The starting design is a 69-residue minibinder of three helices, which lays its first helix across the target, a PDZ domain-containing protein from Tenuibacillus multivorans. None of these binders has been made or assayed, so all structures and binding effects are computed predictions.

Target sequence: MAFGTYQFMTNLKRVLEDGEDLRPTFWKSWLGFSHSSVRVEKGSKVRGIKEGTPAEKAGIDKGDVITGVNGKQVESFQDLERMITTSEVGEILTLTIDRNGTEGDVRCETVPYPVEYRKKVEW

Starting binder sequence: SEARRRLLKSMVRDFAMFILIQFPPYEEEALRRIEEIKRKYKDPLEALKALARLGMDLKRKDEADDAAN

Here is the predicted structure of the unmutated complex.
Amino acid sequence: MAFGTYQFMTNLKRVLEDGEDLRPTFWKSWLGFSHSSVRVEKGSKVRGIKEGTPAEKAGIDKGDVITGVNGKQVESFQDLERMITTSEVGEILTLTIDRNGTEGDVRCETVPYPVEYRKKVEW
Amino acid sequence: SEARRRLLKSMVRDFAMFILIQFPPYEEEALRRIEEIKRKYKDPLEALKALARLGMDLKRKDEADDAAN
């Protein structure tokens, strides 16, 4: 897999094989930050924060490494993406964050996955 | 079938949306290149391949920017 999320490629395979579309099950919720596990041994590093989102309001910063969600260890980008996007809208997630070697917890309430962005990429 | 083609096209759109969301500093470039891919590729699977290459390019740029910091 050269790029992309495991969820998306898995869904493509199901659509091609069975005609089943899994998007409603894995694109429920979002917190408003992007992240990457490149050069991160365990966890996923915050790369960007969208204005007006739970992530911004919670004080999540670029460079924070997310190492846990609700007490479960985050291993990588795909792990964190799955934990957030499959959660229920309005669910409060406790994120364990490593900021400059200091570990702490931040509570964030999820909002709907931003499907309104579909308008920017009309096909 | 027509229904399957419509489903695949909706997935192409959503993959493009995903790329747009994942690389905020590159939103303008991503939008421009997504439109180019839309114009060039009529086959949804070929469009998906092109979008995957775009995602790889933006990921590499983002990783390079992170290493510089």
């Amino acid at each position: 897999m050269a790029f992309g999320t495991y969820q998306f490629m898995t869904n493509l395979k199901r659509v091609l094989e069975d005609g089943e579309d899994l998007r409603p099950t894995f694109w429920k919720s979002w917190l408003g930050f992007s992240h990457s596990s490149v050069r991160v041994e365990k966890g996923s590093k915050v790369r960007g924060i969208k204005e007006g989102t739970p992530a911004e309001k919670a004080g999540i910063d670029k460079g924070d490494v997310i190492t846990g969600v609700n007490g479960k260890q985050v291993e990588s980008f795909q792990d964190l993406e799955r934990m957030i996007t499959t959660s229920e809208v309005g669910e409060i997630l406790t994120l364990t964050i490593d900021r400059n070697g200091t570990e702490g917890d931040v509570r964030c309430e999820t909002v709907p996955y931003p499907v309104e962005y579909r308008k920017k990429v009309e096909w | 079938s027509e229904a399957r083609r419509r489903l695949l096209k909706s997935m192409v759109r959503d993959f493009a949306m995903f790329i747009l969301i994942q690389f905020p500093p590159y939103e303008e470039e991503a939008l421009r290149r997504i439109e180019e891919i839309k114009r060039k590729y009529k086959d949804p699977l070929e469009a998906l391949k092109a979008l995957a290459r775009l995602g790889m390019d933006l990921k590499r740029k983002d990783e390079a920017d992170d290493a510089a910091n």

On the binder's first helix, Met11, Phe15 and Phe18 meet a hydrophobic surface that includes the target's Phe3, Phe8, Leu12 and Trp27, while Met17, Leu20 and Ile21 gather around the target's Tyr117. Binder Asp14 pairs with the target's Arg23 and Arg118. The second helix leans on the target's C-terminal end, and the third offers Asp62 and Asp66 to the target's Arg47. Each mutant is compared with the baseline, the best design up to that point.

Changing Phe18 to Pro is predicted to weaken binding. The phenylalanine rests against the target's Phe3, Thr5 and Trp27, whereas the mutant cannot be placed on the target with confidence. Proline lacks a backbone NH and probably distorts the main binding helix, besides giving up the aromatic contact.

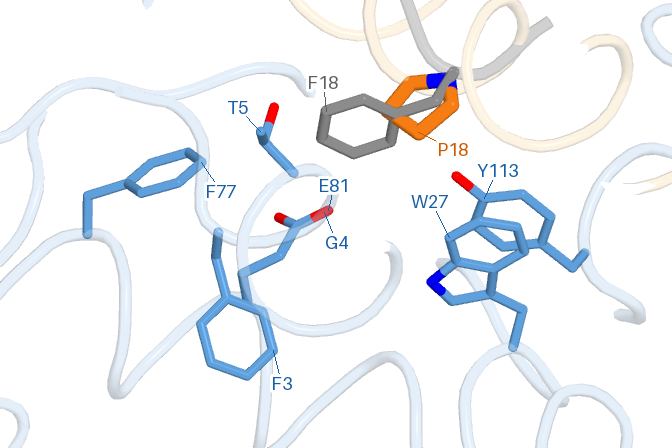
Phe18 to Pro near target Phe3, Thr5 and Trp27, with the old side chain gray, the new one orange and target residues blue. These views use one predicted model apiece and draw its polar contacts as dashes; a bond that most other predictions lack is treated as absent in the text.

With Ala16 to Leu and Phe23 to Tyr together, the modelled interface deteriorates. Ala16 sits against the target's Val121, and Phe23, in the loop after the first helix, against the target's Phe3. Again no reliable binding arrangement emerges. Leucine may crowd a tight spot, or the tyrosine hydroxyl may suit its nonpolar neighbour poorly, but the effects cannot be separated.

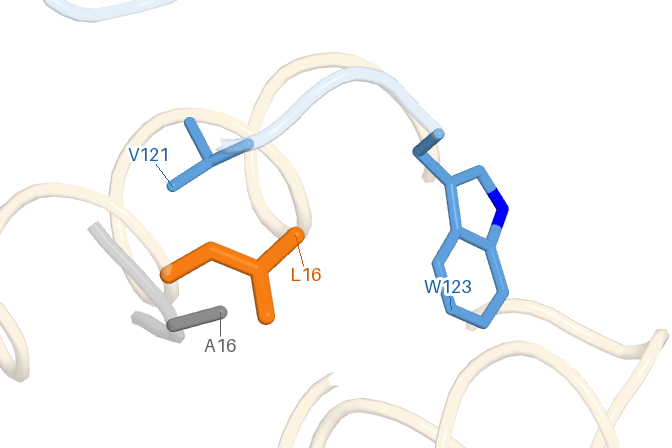
Ala16 to Leu beside target Val121 and Trp123.

Pro24 to Leu is predicted to strengthen binding greatly. This loop proline only grazes the target's Ser34, but leucine reaches target Phe33, Ser34, Gly48, Ile49, Lys50 and Tyr117. Binder Pro25 also settles against the target's Arg47 and Gly48. Filling this partly hydrophobic site between strands seems to outweigh losses along the first helix, including Asp14's salt bridge to target Arg118. Leu24 enters the baseline.

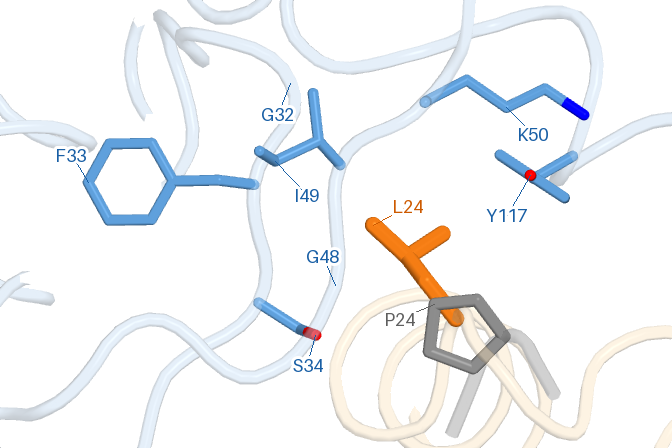
Pro24 to Leu among target Phe33, Ser34, Gly48, Ile49, Lys50 and Tyr117.

Arg4 to Leu leaves predicted binding about the same. Near the start of the first helix, arginine brushes the target's Leu16 and leucine brushes its Val15. Apparently too little surface is buried for hydrophobicity to pay, and Arg4 stays.

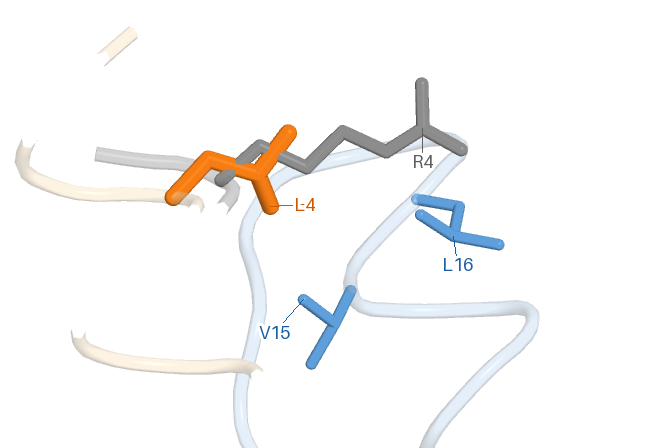
Arg4 to Leu near target Val15 and Leu16.

For Ala52 to Val, in the third helix, the modelled interface is no better or worse. Alanine is at the fringe of the target's Phe3, and valine finds no lasting partner. Some first-helix contacts rearrange without net benefit, and the baseline stands.

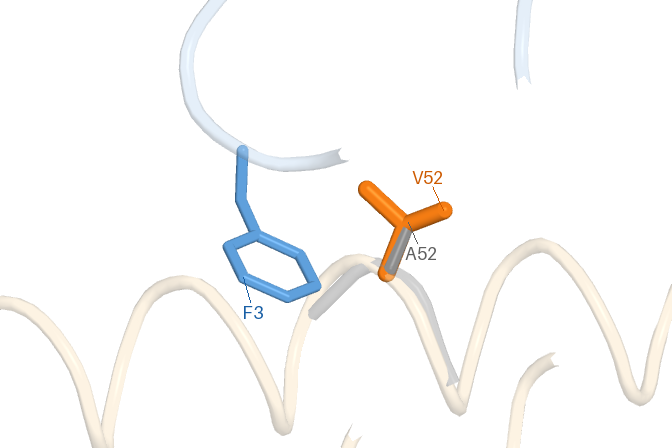
Ala52 to Val near target Phe3.

The Asp62 to Gln mutant is predicted to bind more weakly. Aspartate holds the target's Arg47 through a salt bridge and a backbone hydrogen bond, while neutral glutamine merely lies against it. Binder Asp66 also loses its salt bridge to target Lys45. Negative charge appears to matter at this basic patch, so Asp62 remains.

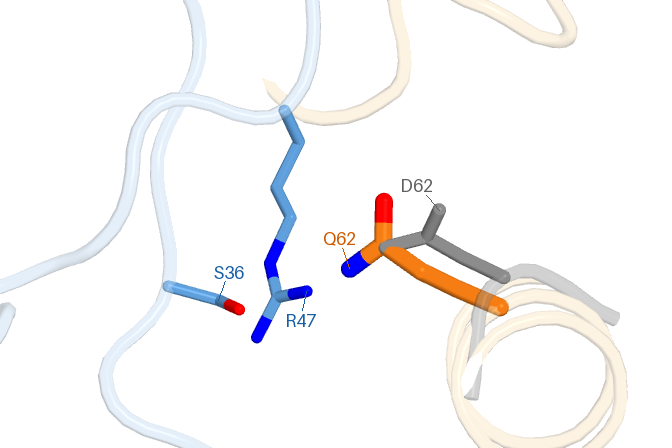
Asp62 to Gln beside target Ser36 and Arg47.

When Phe18 to Tyr is combined with Gln22 to Arg, the modelled interface improves. The ring at position 18 trades contact with the target's Phe8 for its Trp27. Arg22, at the end of the first helix, keeps glutamine's contact with target Phe77 and adds a hydrogen bond to the backbone of target His35. Binder Asp14 also regains target Arg118. Arginine's reach and tyrosine's aromatic packing could both contribute, though neither is tested alone. Both join Leu24 in the baseline.

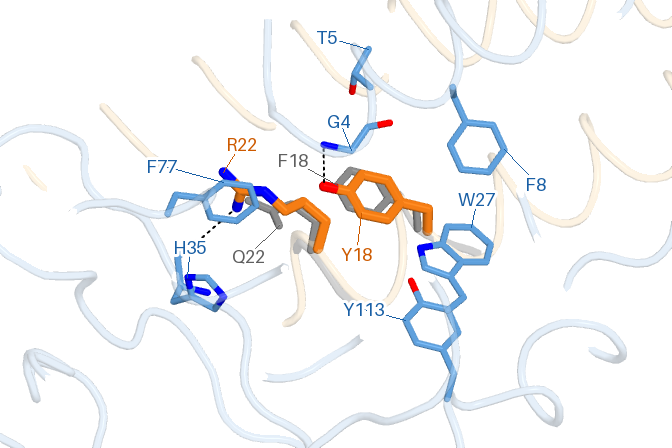
Phe18 to Tyr and Gln22 to Arg near target Phe8, Trp27, His35 and Phe77.

Asp65 to Met is predicted to weaken binding. This third-helix aspartate only skims the target's Arg47, and methionine makes no consistent contact. Direct contacts explain little here, although losing a negative charge near the basic patch could cost some longer-range attraction. Asp65 is retained.

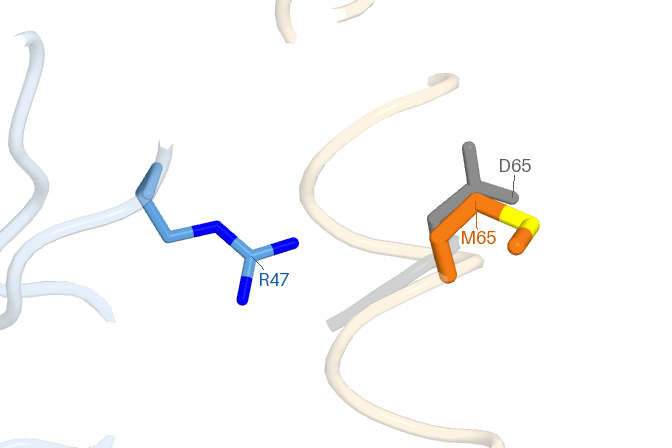
Asp65 to Met near target Arg47.

One residue along, Asp66 to Phe makes the modelled interface deteriorate. The ring spreads over the target's Val38, Val40, Lys45 and Arg47, but the aspartate's salt bridges to Lys45 and Arg47 are gone. Broader packing seems a poor substitute for charge pairing, and the baseline keeps Asp66.

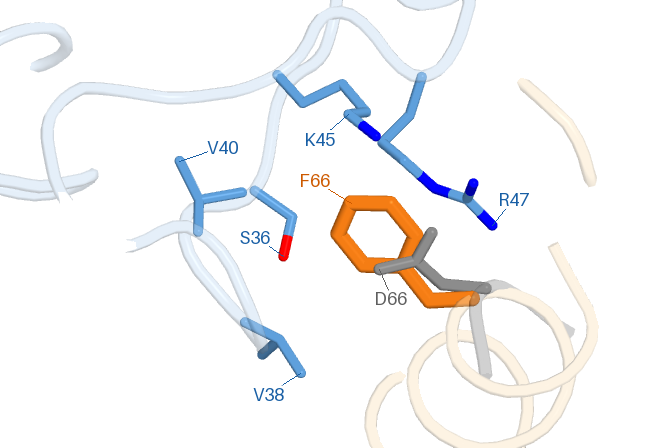
Asp66 to Phe against target Val38, Val40, Lys45 and Arg47.

With Lys49 to Pro, the design is predicted to bind more tightly. Neither residue makes steady contact with the target from this third-helix position. Elsewhere, binder Leu8 gains the target's Val15 and Leu16 and binder Met17 gains its Val115, while binder Val12 and Ile34 lose target Trp123. Proline may alter how the helices sit, but the contacts give no clear explanation. Pro49 is carried forward.

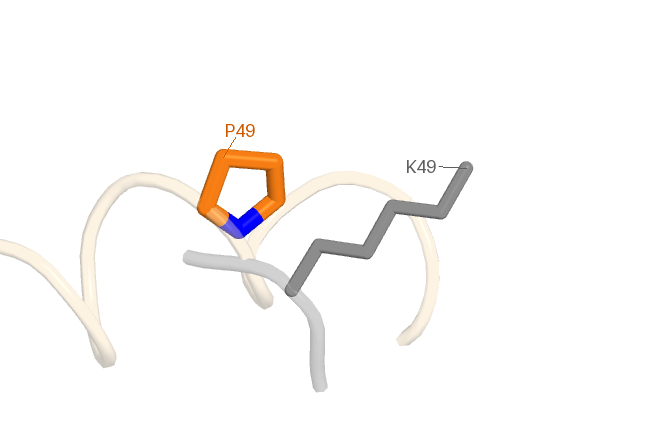
Lys49 to Pro, with no target residue close enough to draw.

Arg53 to Ser has no appreciable effect on predicted binding. This third-helix position stays clear of the target with either side chain, which probably explains the tolerance. Arg53 is left in place.

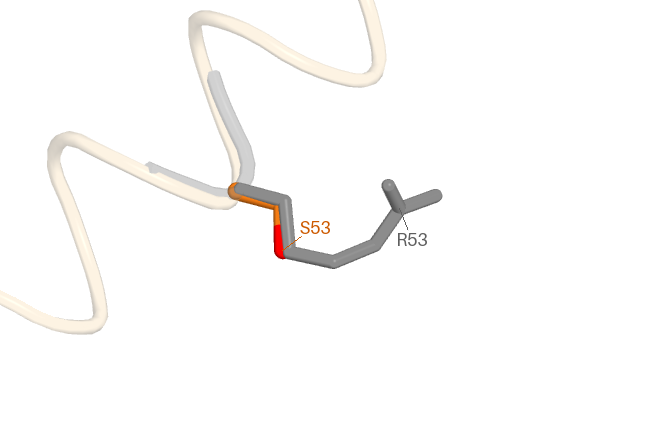
Arg53 to Ser, with no target residue near enough to show.

After Gly55 to Tyr, the modelled interface is about as good as before. Glycine lies just within reach of the target's Phe3, yet the tyrosine forms no stable contact, and binder Phe15, Tyr18 and Arg22 lose theirs with Phe3. Why those losses cost so little is unclear. The mutation is not adopted.

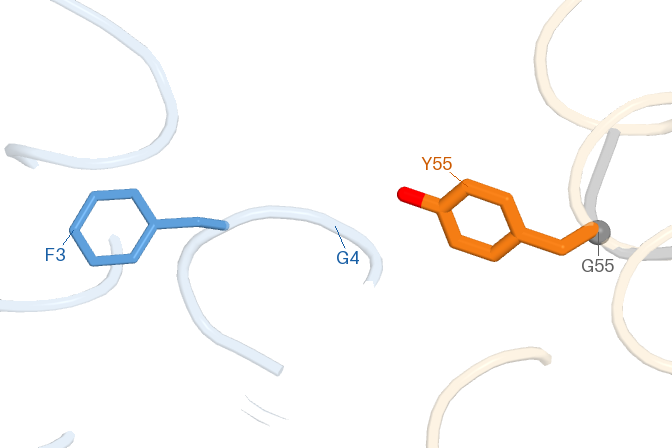
Gly55 to Tyr near target Phe3 and Gly4.

Leu7 to Ile is predicted to be neutral for binding. Both isomers reach from the first helix to the target's Val15 and Asp21, so the site seems indifferent to their branching. Binder Arg4 picks up a hydrogen bond to the backbone of target Val15 without evident benefit, and Leu7 stays.

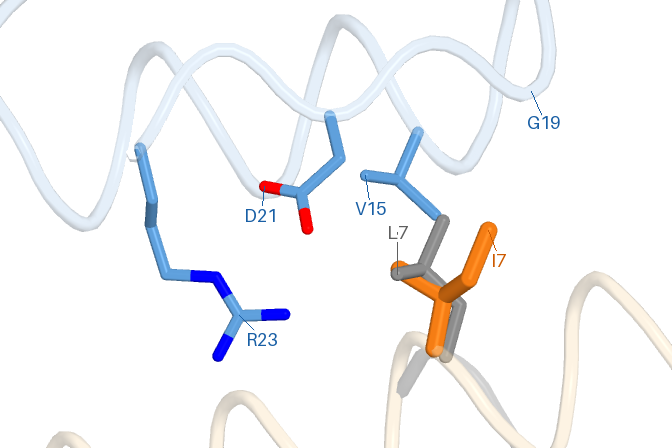
Leu7 to Ile beside target Val15 and Asp21.

The Tyr18 to Arg mutant is predicted to bind about as tightly as the baseline. Arginine gives up the target's Phe3 but keeps its Trp27, adding a salt bridge to target Glu81 and a hydrogen bond to target Tyr113. Binder Leu8 meanwhile loses target Val15 and Leu16. Polar gains may offset the lost packing, which suggests position 18 need not be aromatic. Tyr18 remains.

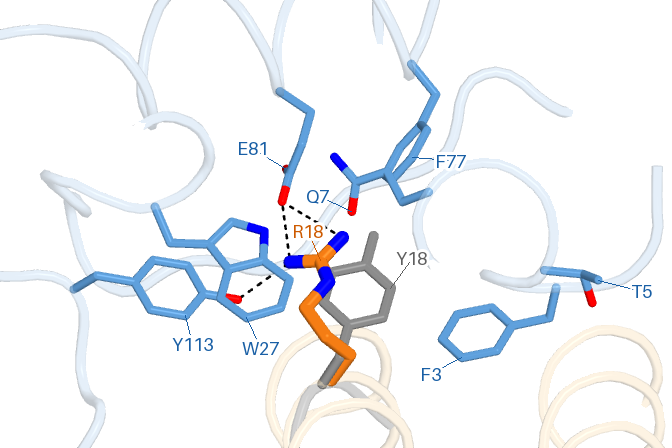
Tyr18 to Arg among target Phe3, Trp27, Glu81 and Tyr113.

Ala52 to Arg leaves the modelled interface essentially level. Where alanine hardly meets the target's Ala2 and Phe3, arginine lies against both and hydrogen-bonds to the backbone of Phe3. This end of the target may be too mobile to reward extra contact. As with valine, the baseline keeps its alanine.

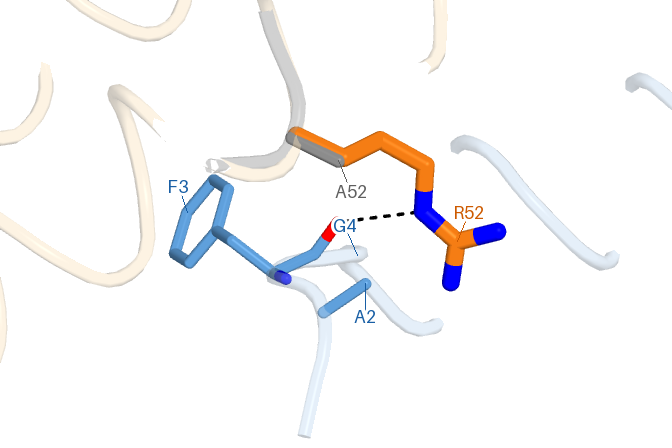
Ala52 to Arg beside target Ala2, Phe3 and Gly4.

Pairing Leu7 to Ile with Val12 to Ala brings no real change in predicted binding. Isoleucine again preserves the contacts with target Val15 and Asp21. Binder Val12 has no steady target partner in this baseline, so trimming it probably removes little from the interface. Neither mutation is kept.

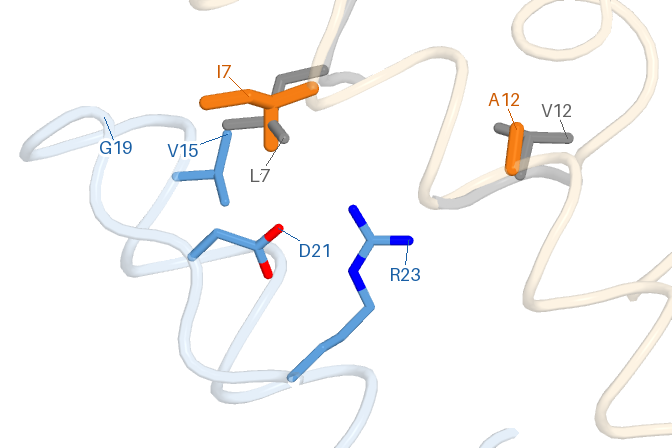
Leu7 to Ile and Val12 to Ala, with target Val15, Gly19, Asp21 and Arg23 drawn.

With Ile21 to Leu, predicted binding holds steady. Either side chain fits from the first helix against the target's Trp30, Tyr113, Pro114 and Tyr117. This aromatic-rich site appears to accept both shapes of aliphatic group, and Ile21 stays.

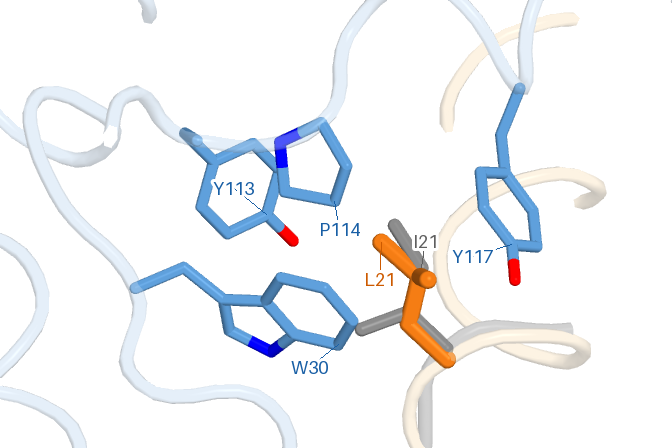
Ile21 to Leu among target Trp30, Tyr113, Pro114 and Tyr117.

The best design overall carries Phe18 to Tyr, Gln22 to Arg, Pro24 to Leu and Lys49 to Pro. Its interface is modelled with confidence, and it is predicted to bind far more tightly than the starting design.

Final binder sequence: SEARRRLLKSMVRDFAMYILIRFLPYEEEALRRIEEIKRKYKDPLEALPALARLGMDLKRKDEADDAAN

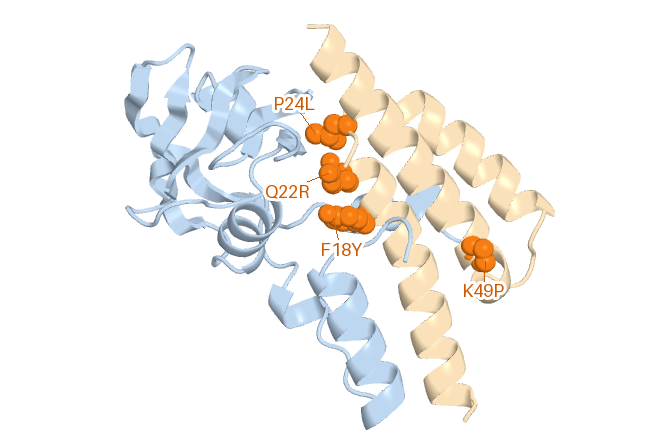
The final complex, with the target pale blue, the binder pale orange and side chains that differ from the start as orange spheres.

The predictions favor a binder whose first helix presents hydrophobic side chains: Met11 and Phe15 toward the target's Phe8 and its neighbours, and Met17, Leu20 and isoleucine or leucine at 21 around the target's Tyr117. Binder Asp14 complements target Arg23 and Arg118. Position 18 takes a large residue against target Trp27, aromatic or arginine, and Tyr18 with Arg22 is a favored pair. The clearest gain comes from leucine at 24, reaching the target's Phe33 and Ile49. On the third helix, aspartates at 62, 65 and 66 suit the basic patch around target Arg47, and Pro49 helps for reasons that remain uncertain.

The models argue against proline at 18, combining Leu16 with Tyr23, and exchanging those aspartates for neutral or hydrophobic residues. The changes tried at binder positions 4, 7, 12, 52, 53 and 55 offer no predicted advantage, even when they add contacts.